Mutating a minibinder against a YlxR family protein

The starting design was an 86-residue minibinder that laid two helices against a YlxR family protein from a Clostridiaceae bacterium. All structures and binding outcomes here were computed; none was measured.

Target sequence: MPRAGDCGPIRMCLCCRRRQTKDKLFRLVRSRTGNLVWDREGKAQARGYYICRTEDCLETILSNRKEQFSRSGNDLEEMMACLVAEKDSVGHHSGSGD

Starting binder sequence: QSSSRRIAKLLRLFRLLLMFLLEQEDPEEAKRKGRRPARRFLRLAKRRASSREEAEEIEKQLNRILASFFKAVEEKKKKAKKKKKQ

Computed backbone of the complex, before any changes:
Amino acid sequence: MPRAGDCGPIRMCLCCRRRQTKDKLFRLVRSRTGNLVWDREGKAQARGYYICRTEDCLETILSNRKEQFSRSGNDLEEMMACLVAEKDSVGHHSGSGD
Amino acid sequence: QSSSRRIAKLLRLFRLLLMFLLEQEDPEEAKRKGRRPARRFLRLAKRRASSREEAEEIEKQLNRILASFFKAVEEKKKKAKKKKKQ
Repeated sequence: MPRAGDCGPIRMCLCCRRRQTKDKLFRLVRSRTGNLVWDREGKAQARGYYICRTEDCLETILSNRKEQFSRSGNDLEEMMACLVAEKDSVGHHSGSGD
Repeated sequence: QSSSRRIAKLLRLFRLLLMFLLEQEDPEEAKRKGRRPARRFLRLAKRRASSREEAEEIEKQLNRILASFFKAVEEKKKKAKKKKKQ
């Protein structure tokens, strides 16, 4: 029987509503202007909003006119880099839990 | 197949990033900020390509995205100069 509670904190994705461990999510917080800003270290003292580290969910939030991302493009560039590089090639627990 | 579909999604995201930069920055800053991620994305995406042909297709598609972006940068620069001439 898998130990789901030992996989770390679980959060729900803002876009697809699936529950994931925090390491599979980008953590966002709202700035003073109401824009969503990536909390890269996960330590900001604010309400967290989470989206899956997938192309689909990132595209969804970027295309949503009701949600505005930070005015800085650096966060988006680094989030995309995470999807393309090492995060894309790892992070699957295909062998664990059996 | 699944790699090809994922790369198509990544290319779409990259296009959105460039459009976002152009919307949020003046044209020269957007142009400067777009160059490094383009090279970085190309390098990483080509390493994930399953064949030489797929890597070439990725580079071709990325160059089309970049050409469109640079054209949009020049269009925005022209609009800025027109304000001076009225």

On the binder's first helix, R6, K9 and R12 formed salt bridges with target E55, D56 and E59, while L10, L13, F14, L17 and F20 covered a hydrophobic strip including target L58, L76, M80 and V84. The second helix set F41 and L44 against target V84, and paired R36, R40 and R48 with target E77, E78 and D88. Mutations always refer to the binder.

Candidate 1. R6H replaced the first-helix arginine paired with target E55. Computed binding stayed about level, and the starting design remained the running best. The histidine hydrogen-bonded to target E55 and touched K87, which, with new contacts from binder L16 and L44, may have offset the lost salt bridge.

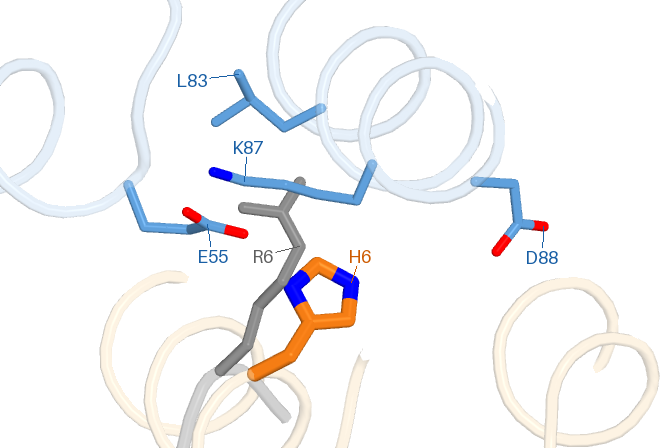
R6H, with the old side chain gray, the new one orange, and target E55, L83, K87 and D88 blue. Here and below, any dashes link polar atoms that lie close in one sampled model; the text counts only contacts that most of the models share.

Candidate 2. R12Y+L13I changed the arginine paired with target E59 and the leucine nestled among target E55, L58, E59 and M80. The prediction hardly moved, and the pair was dropped. The model could not place this binder reliably, so its contacts offered no explanation.

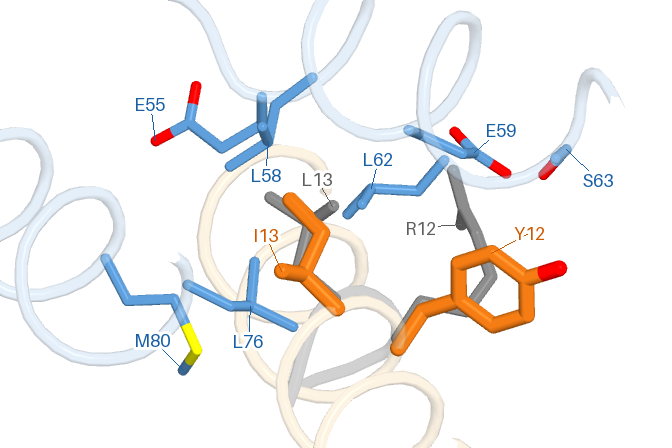
R12Y+L13I beside target E55, L58, E59 and M80.

Candidate 3. P37F+L44E altered the second helix, where the proline lay against target E77 and the leucine against V84. It came out ahead in the prediction and became the running best. Both new residues kept the same partners. Removing a proline may have steadied the helix, though neither mutation was tested alone.

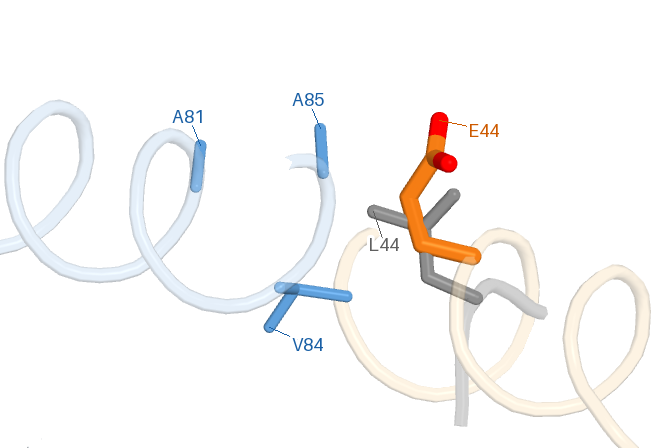
L44E near target A81, V84 and A85.

Candidate 4. L10F enlarged a first-helix leucine touching target E55 and V84. Computed binding went down, so the leucine stayed. The ring kept both contacts and also reached target L83; it may have been too bulky for the space.

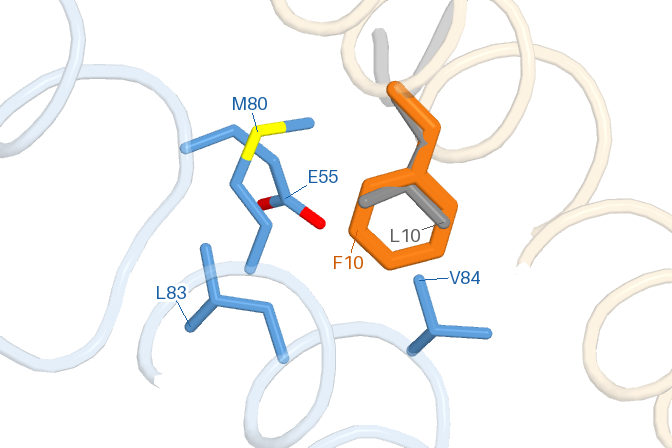
L10F among target E55, M80, L83 and V84.

Candidate 5. R6H+F41Y replaced an arginine that now bridged to target E55 and D88, and a phenylalanine resting on target M80 and V84. By the model, it was less likely to bind, and it was discarded. Its placement was uncertain. Since R6H had been neutral earlier, a hydroxyl on a hydrophobic patch was a plausible cause, although R6 now had more contacts to lose.

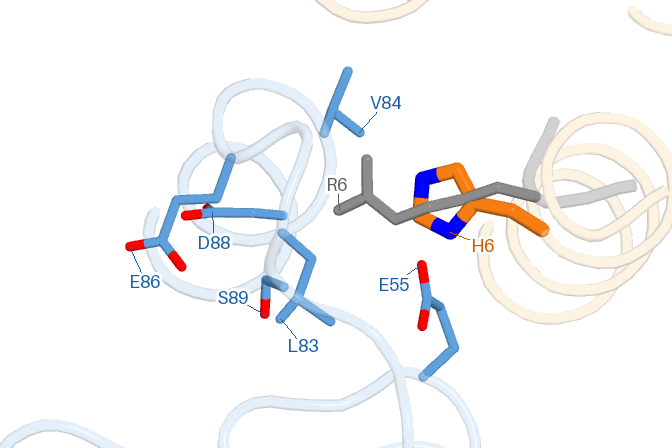
R6H with target E55, L83, V84 and D88.

Candidate 6. E23S+R48M changed a first-helix glutamate with no stable partner and a second-helix arginine that only grazed target V84, A85, E86 and D88. Predicted binding was essentially unchanged, and neither was kept. S23 stayed free and M48 leaned on target V84, apparently too small an exchange to matter.

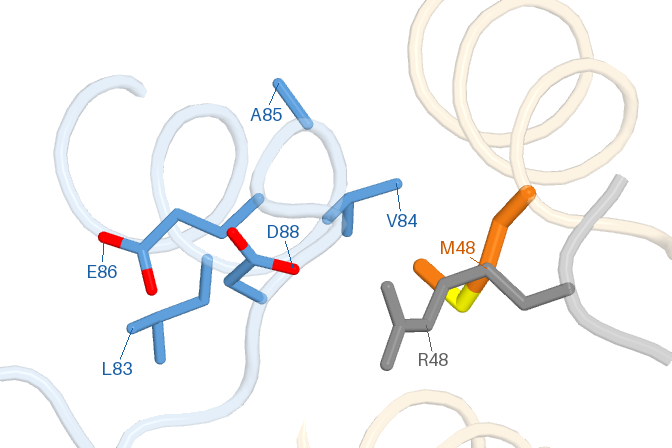
R48M near target V84, A85, E86 and D88.

Candidate 7. L13I+R36A altered the leucine seated among target E55, L58, E59 and M80, and the second-helix arginine paired with target E77. The pair was predicted to weaken binding and was set aside. I13 no longer reached target L58, and A36 lost the salt bridge. Either loss could have contributed, despite a new contact between binder Q24 and target R71.

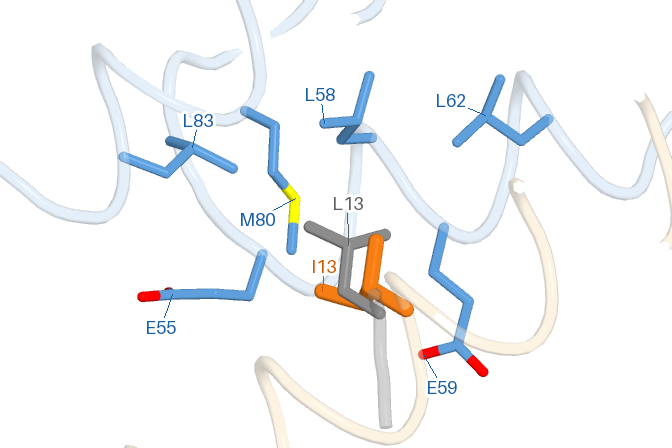
L13I among target E55, L58, E59 and M80.

Candidate 8. L13I+F20A combined the same leucine change with removal of a first-helix ring that touched target L76. It came out behind the running best in the prediction, with no dependable binding geometry. Alanine probably covered less hydrophobic surface, but its effect could not be separated from that of L13I.

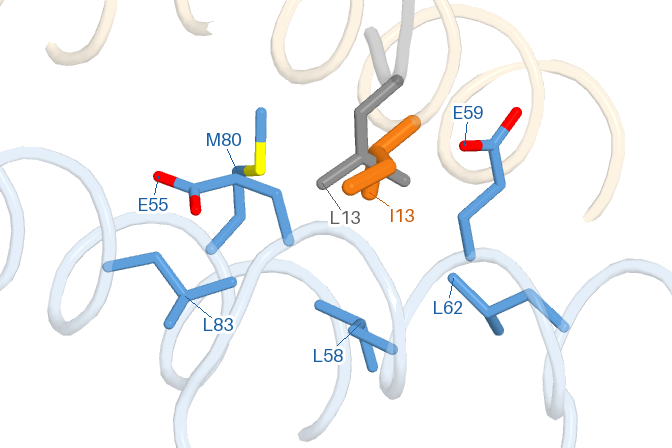
L13I facing target L58, L62, M80 and L83.

Candidate 9. K9H+A45G replaced the lysine that touched target E55 and paired with D56, and a second-helix alanine at the edge of target V84. Computed binding fell sharply, and both were rejected. The pose was unresolved, but losing a charge pair and placing a flexible glycine in a helix could each have been costly.

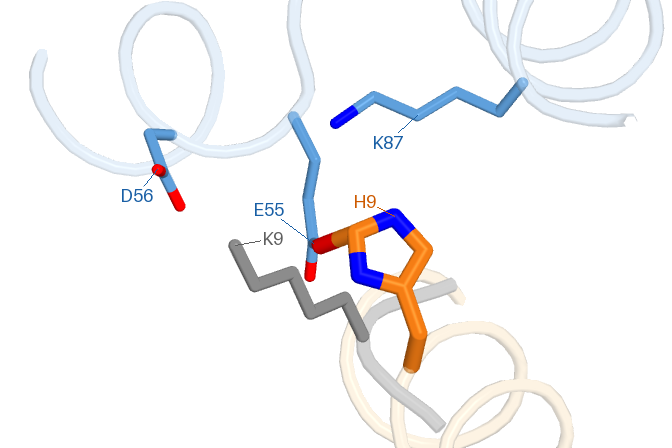
K9H beside target E55, D56 and K87.

Candidate 10. Q24R lengthened a residue at the end of the first helix that had no lasting target contact in the running best. It was predicted to strengthen binding and was carried forward. The arginine hydrogen-bonded to the backbone of target F69 and lay against R71. Reaching this loop seemingly outweighed a lost contact between binder L17 and target L76.

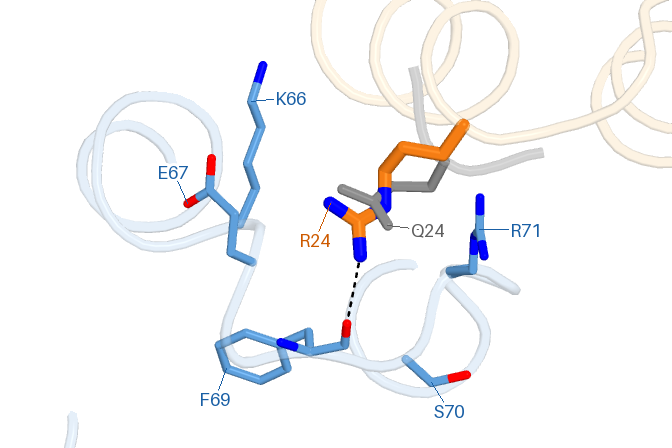
Q24R with target K66, F69, S70 and R71.

Candidate 11. L17I+F41M exchanged a leucine touching target E77 and M80 and a phenylalanine touching target M80 and V84. The prediction was about even, so the running best stood. I17 met target L76 and M80, and M41 added A81. These conservative swaps probably preserved the hydrophobic cover while contacts elsewhere shifted.

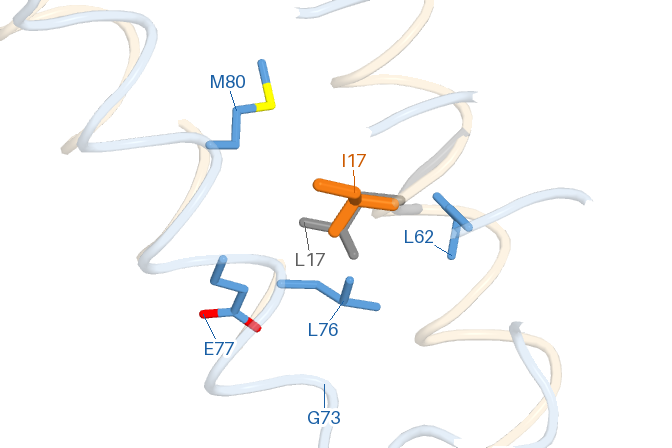
L17I near target L76, E77 and M80.

Candidate 12. R12E+F20Y reversed the charge facing target E59 and added a hydroxyl to the ring now lying among target L62, K66, G73 and L76. Computed binding dropped, and the pair was abandoned. Y20 hydrogen-bonded to the backbone of target F69, but the salt bridges from binder positions 12 and 23 to target E59 and K66 disappeared. Repulsion between binder E12 and target E59 may have contributed.

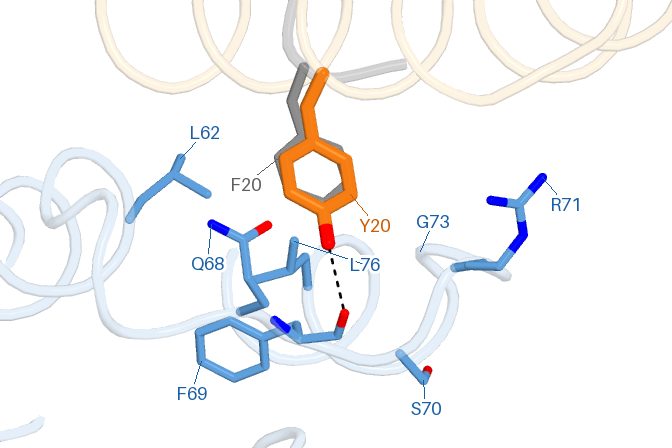
F20Y among target L62, F69, G73 and L76.

Candidate 13. L10P+F20L changed the leucine against target E55, L83 and V84, and the ring against target L62, K66, G73 and L76. By the model, it was far less likely to bind than the running best. No reliable pose emerged. Proline likely disrupted the first helix, and the smaller residue at position 20 may have added to the loss.

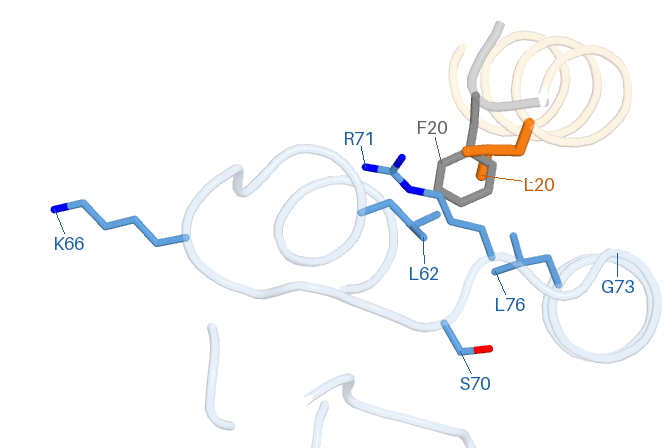
F20L beside target L62, K66, G73 and L76.

Candidate 14. K33Y+F37H changed two second-helix residues, one skimming target S72 and the other resting on E77. It came out behind in the prediction and was not retained. H37 gained a hydrogen bond to target E77, which Y33 only brushed. Binder R24 lost its bond to the backbone of target F69, a possible reason for the decline.

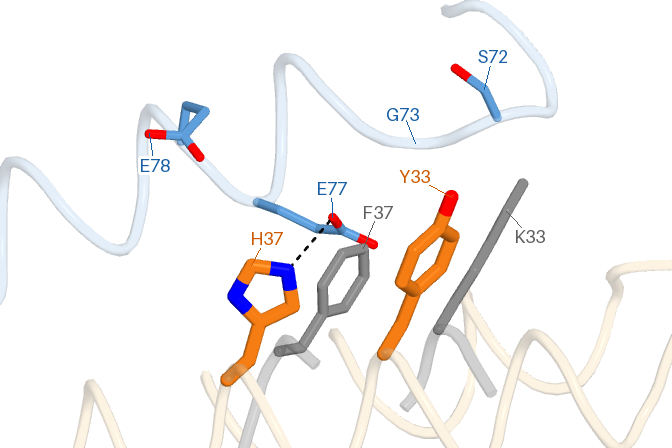
K33Y+F37H with target S72, G73, E77 and E78.

Candidate 15. A45L+R48S enlarged the alanine near target V84 and shortened an arginine that now lay along target A85 to K87, hydrogen-bonding to the backbone. Computed binding went up, making this the running best. L45 only grazed target V84, and S48 scarcely reached K87 and D88, so the contacts did not explain the gain.

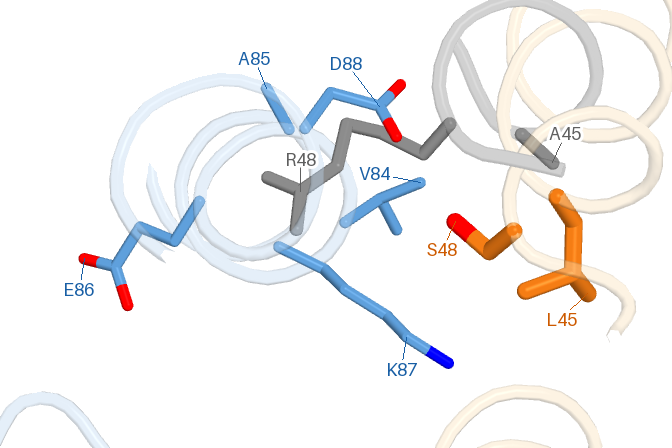
A45L+R48S alongside target V84 through D88.

Candidate 16. E25Q+P27A neutralized a loop glutamate lying against target R71 and S72, and replaced a proline early in the second helix that had no regular target partner. By the model, it was more likely to bind, and both were kept. Q25 hydrogen-bonded to the backbone of target R71 and S72, A27 stayed off the interface, and binder L45 settled onto target V84. An amide can donate hydrogen bonds that a carboxylate cannot, which may have helped, although P27A could also have mattered.

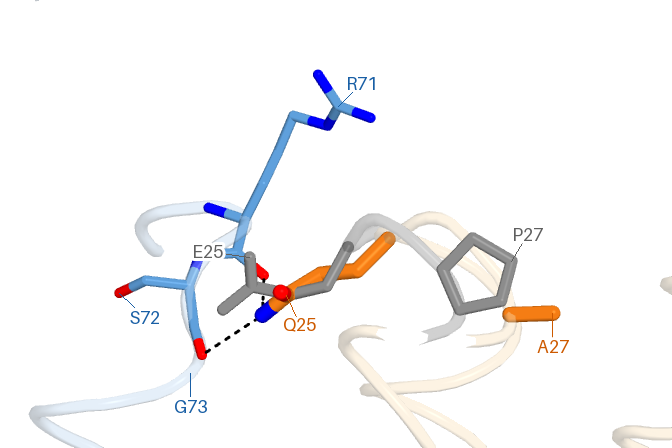
E25Q+P27A with target R71, S72 and G73.

Candidate 17. S3L+A8R changed two first-helix residues that made no consistent contact with the target. Predicted binding held about steady, and the running best was retained. Neither new side chain engaged the target, which probably explained the indifference.

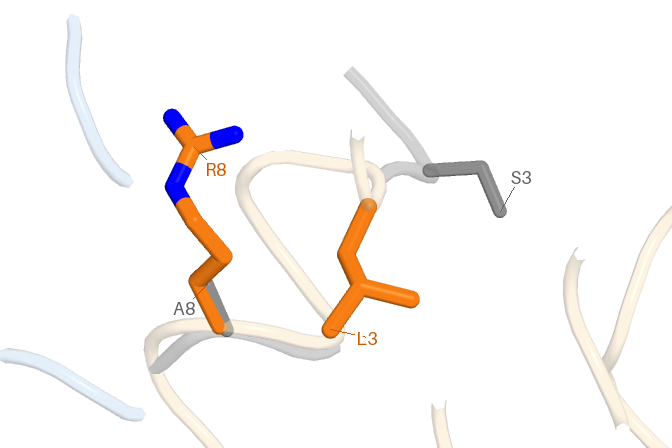
S3L+A8R, with the old binder laid onto the new pose and no target residue close enough to draw.

The overall best was candidate 16, carrying Q24R+E25Q+P27A+P37F+L44E+A45L+R48S. It came out far ahead of the starting design in the prediction, with a confidently modelled interface.

Final binder sequence: QSSSRRIAKLLRLFRLLLMFLLERQDAEEAKRKGRRFARRFLRELKRSASSREEAEEIEKQLNRILASFFKAVEEKKKKAKKKKKQ

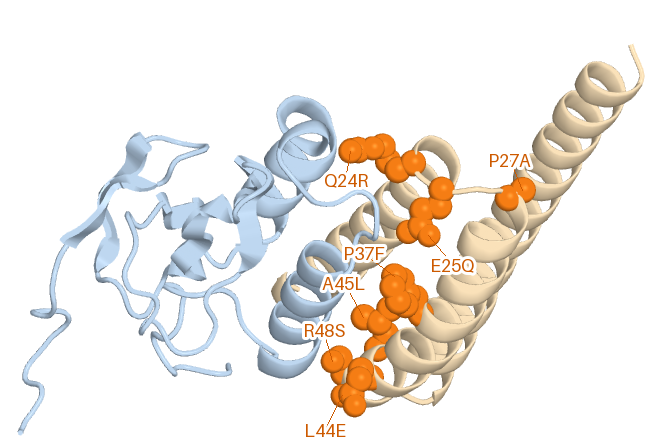
The final complex, with the target pale blue, the binder pale orange and side chains that differ from the start as orange spheres.

Against this target, the predictions favored a hydrophobic center flanked by complementary charges. Binder L10, L13, L16, F20 and F41 covered target L58, L62, L76, M80 and V84, with L17 and F37 against target E77, and E44 and L45 against V84. Basic residues at binder positions 6, 9, 12 and 40 met target E55, D56, E59, E77 and E78, while binder E23 paired with target K66. The target backbone around R71 suited hydrogen-bond donors: arginine at binder position 24, the only gain traced to a single mutation, and glutamine at 25. Position 48 did not need its arginine.

The predictions argued against phenylalanine at binder position 10. With less certainty, because these mutations came in pairs, they also disfavored introducing proline or glycine into the helices, replacing F20, putting more polar rings at 37 or 41, removing the positive charge at 9 or 36, and reversing it at 12.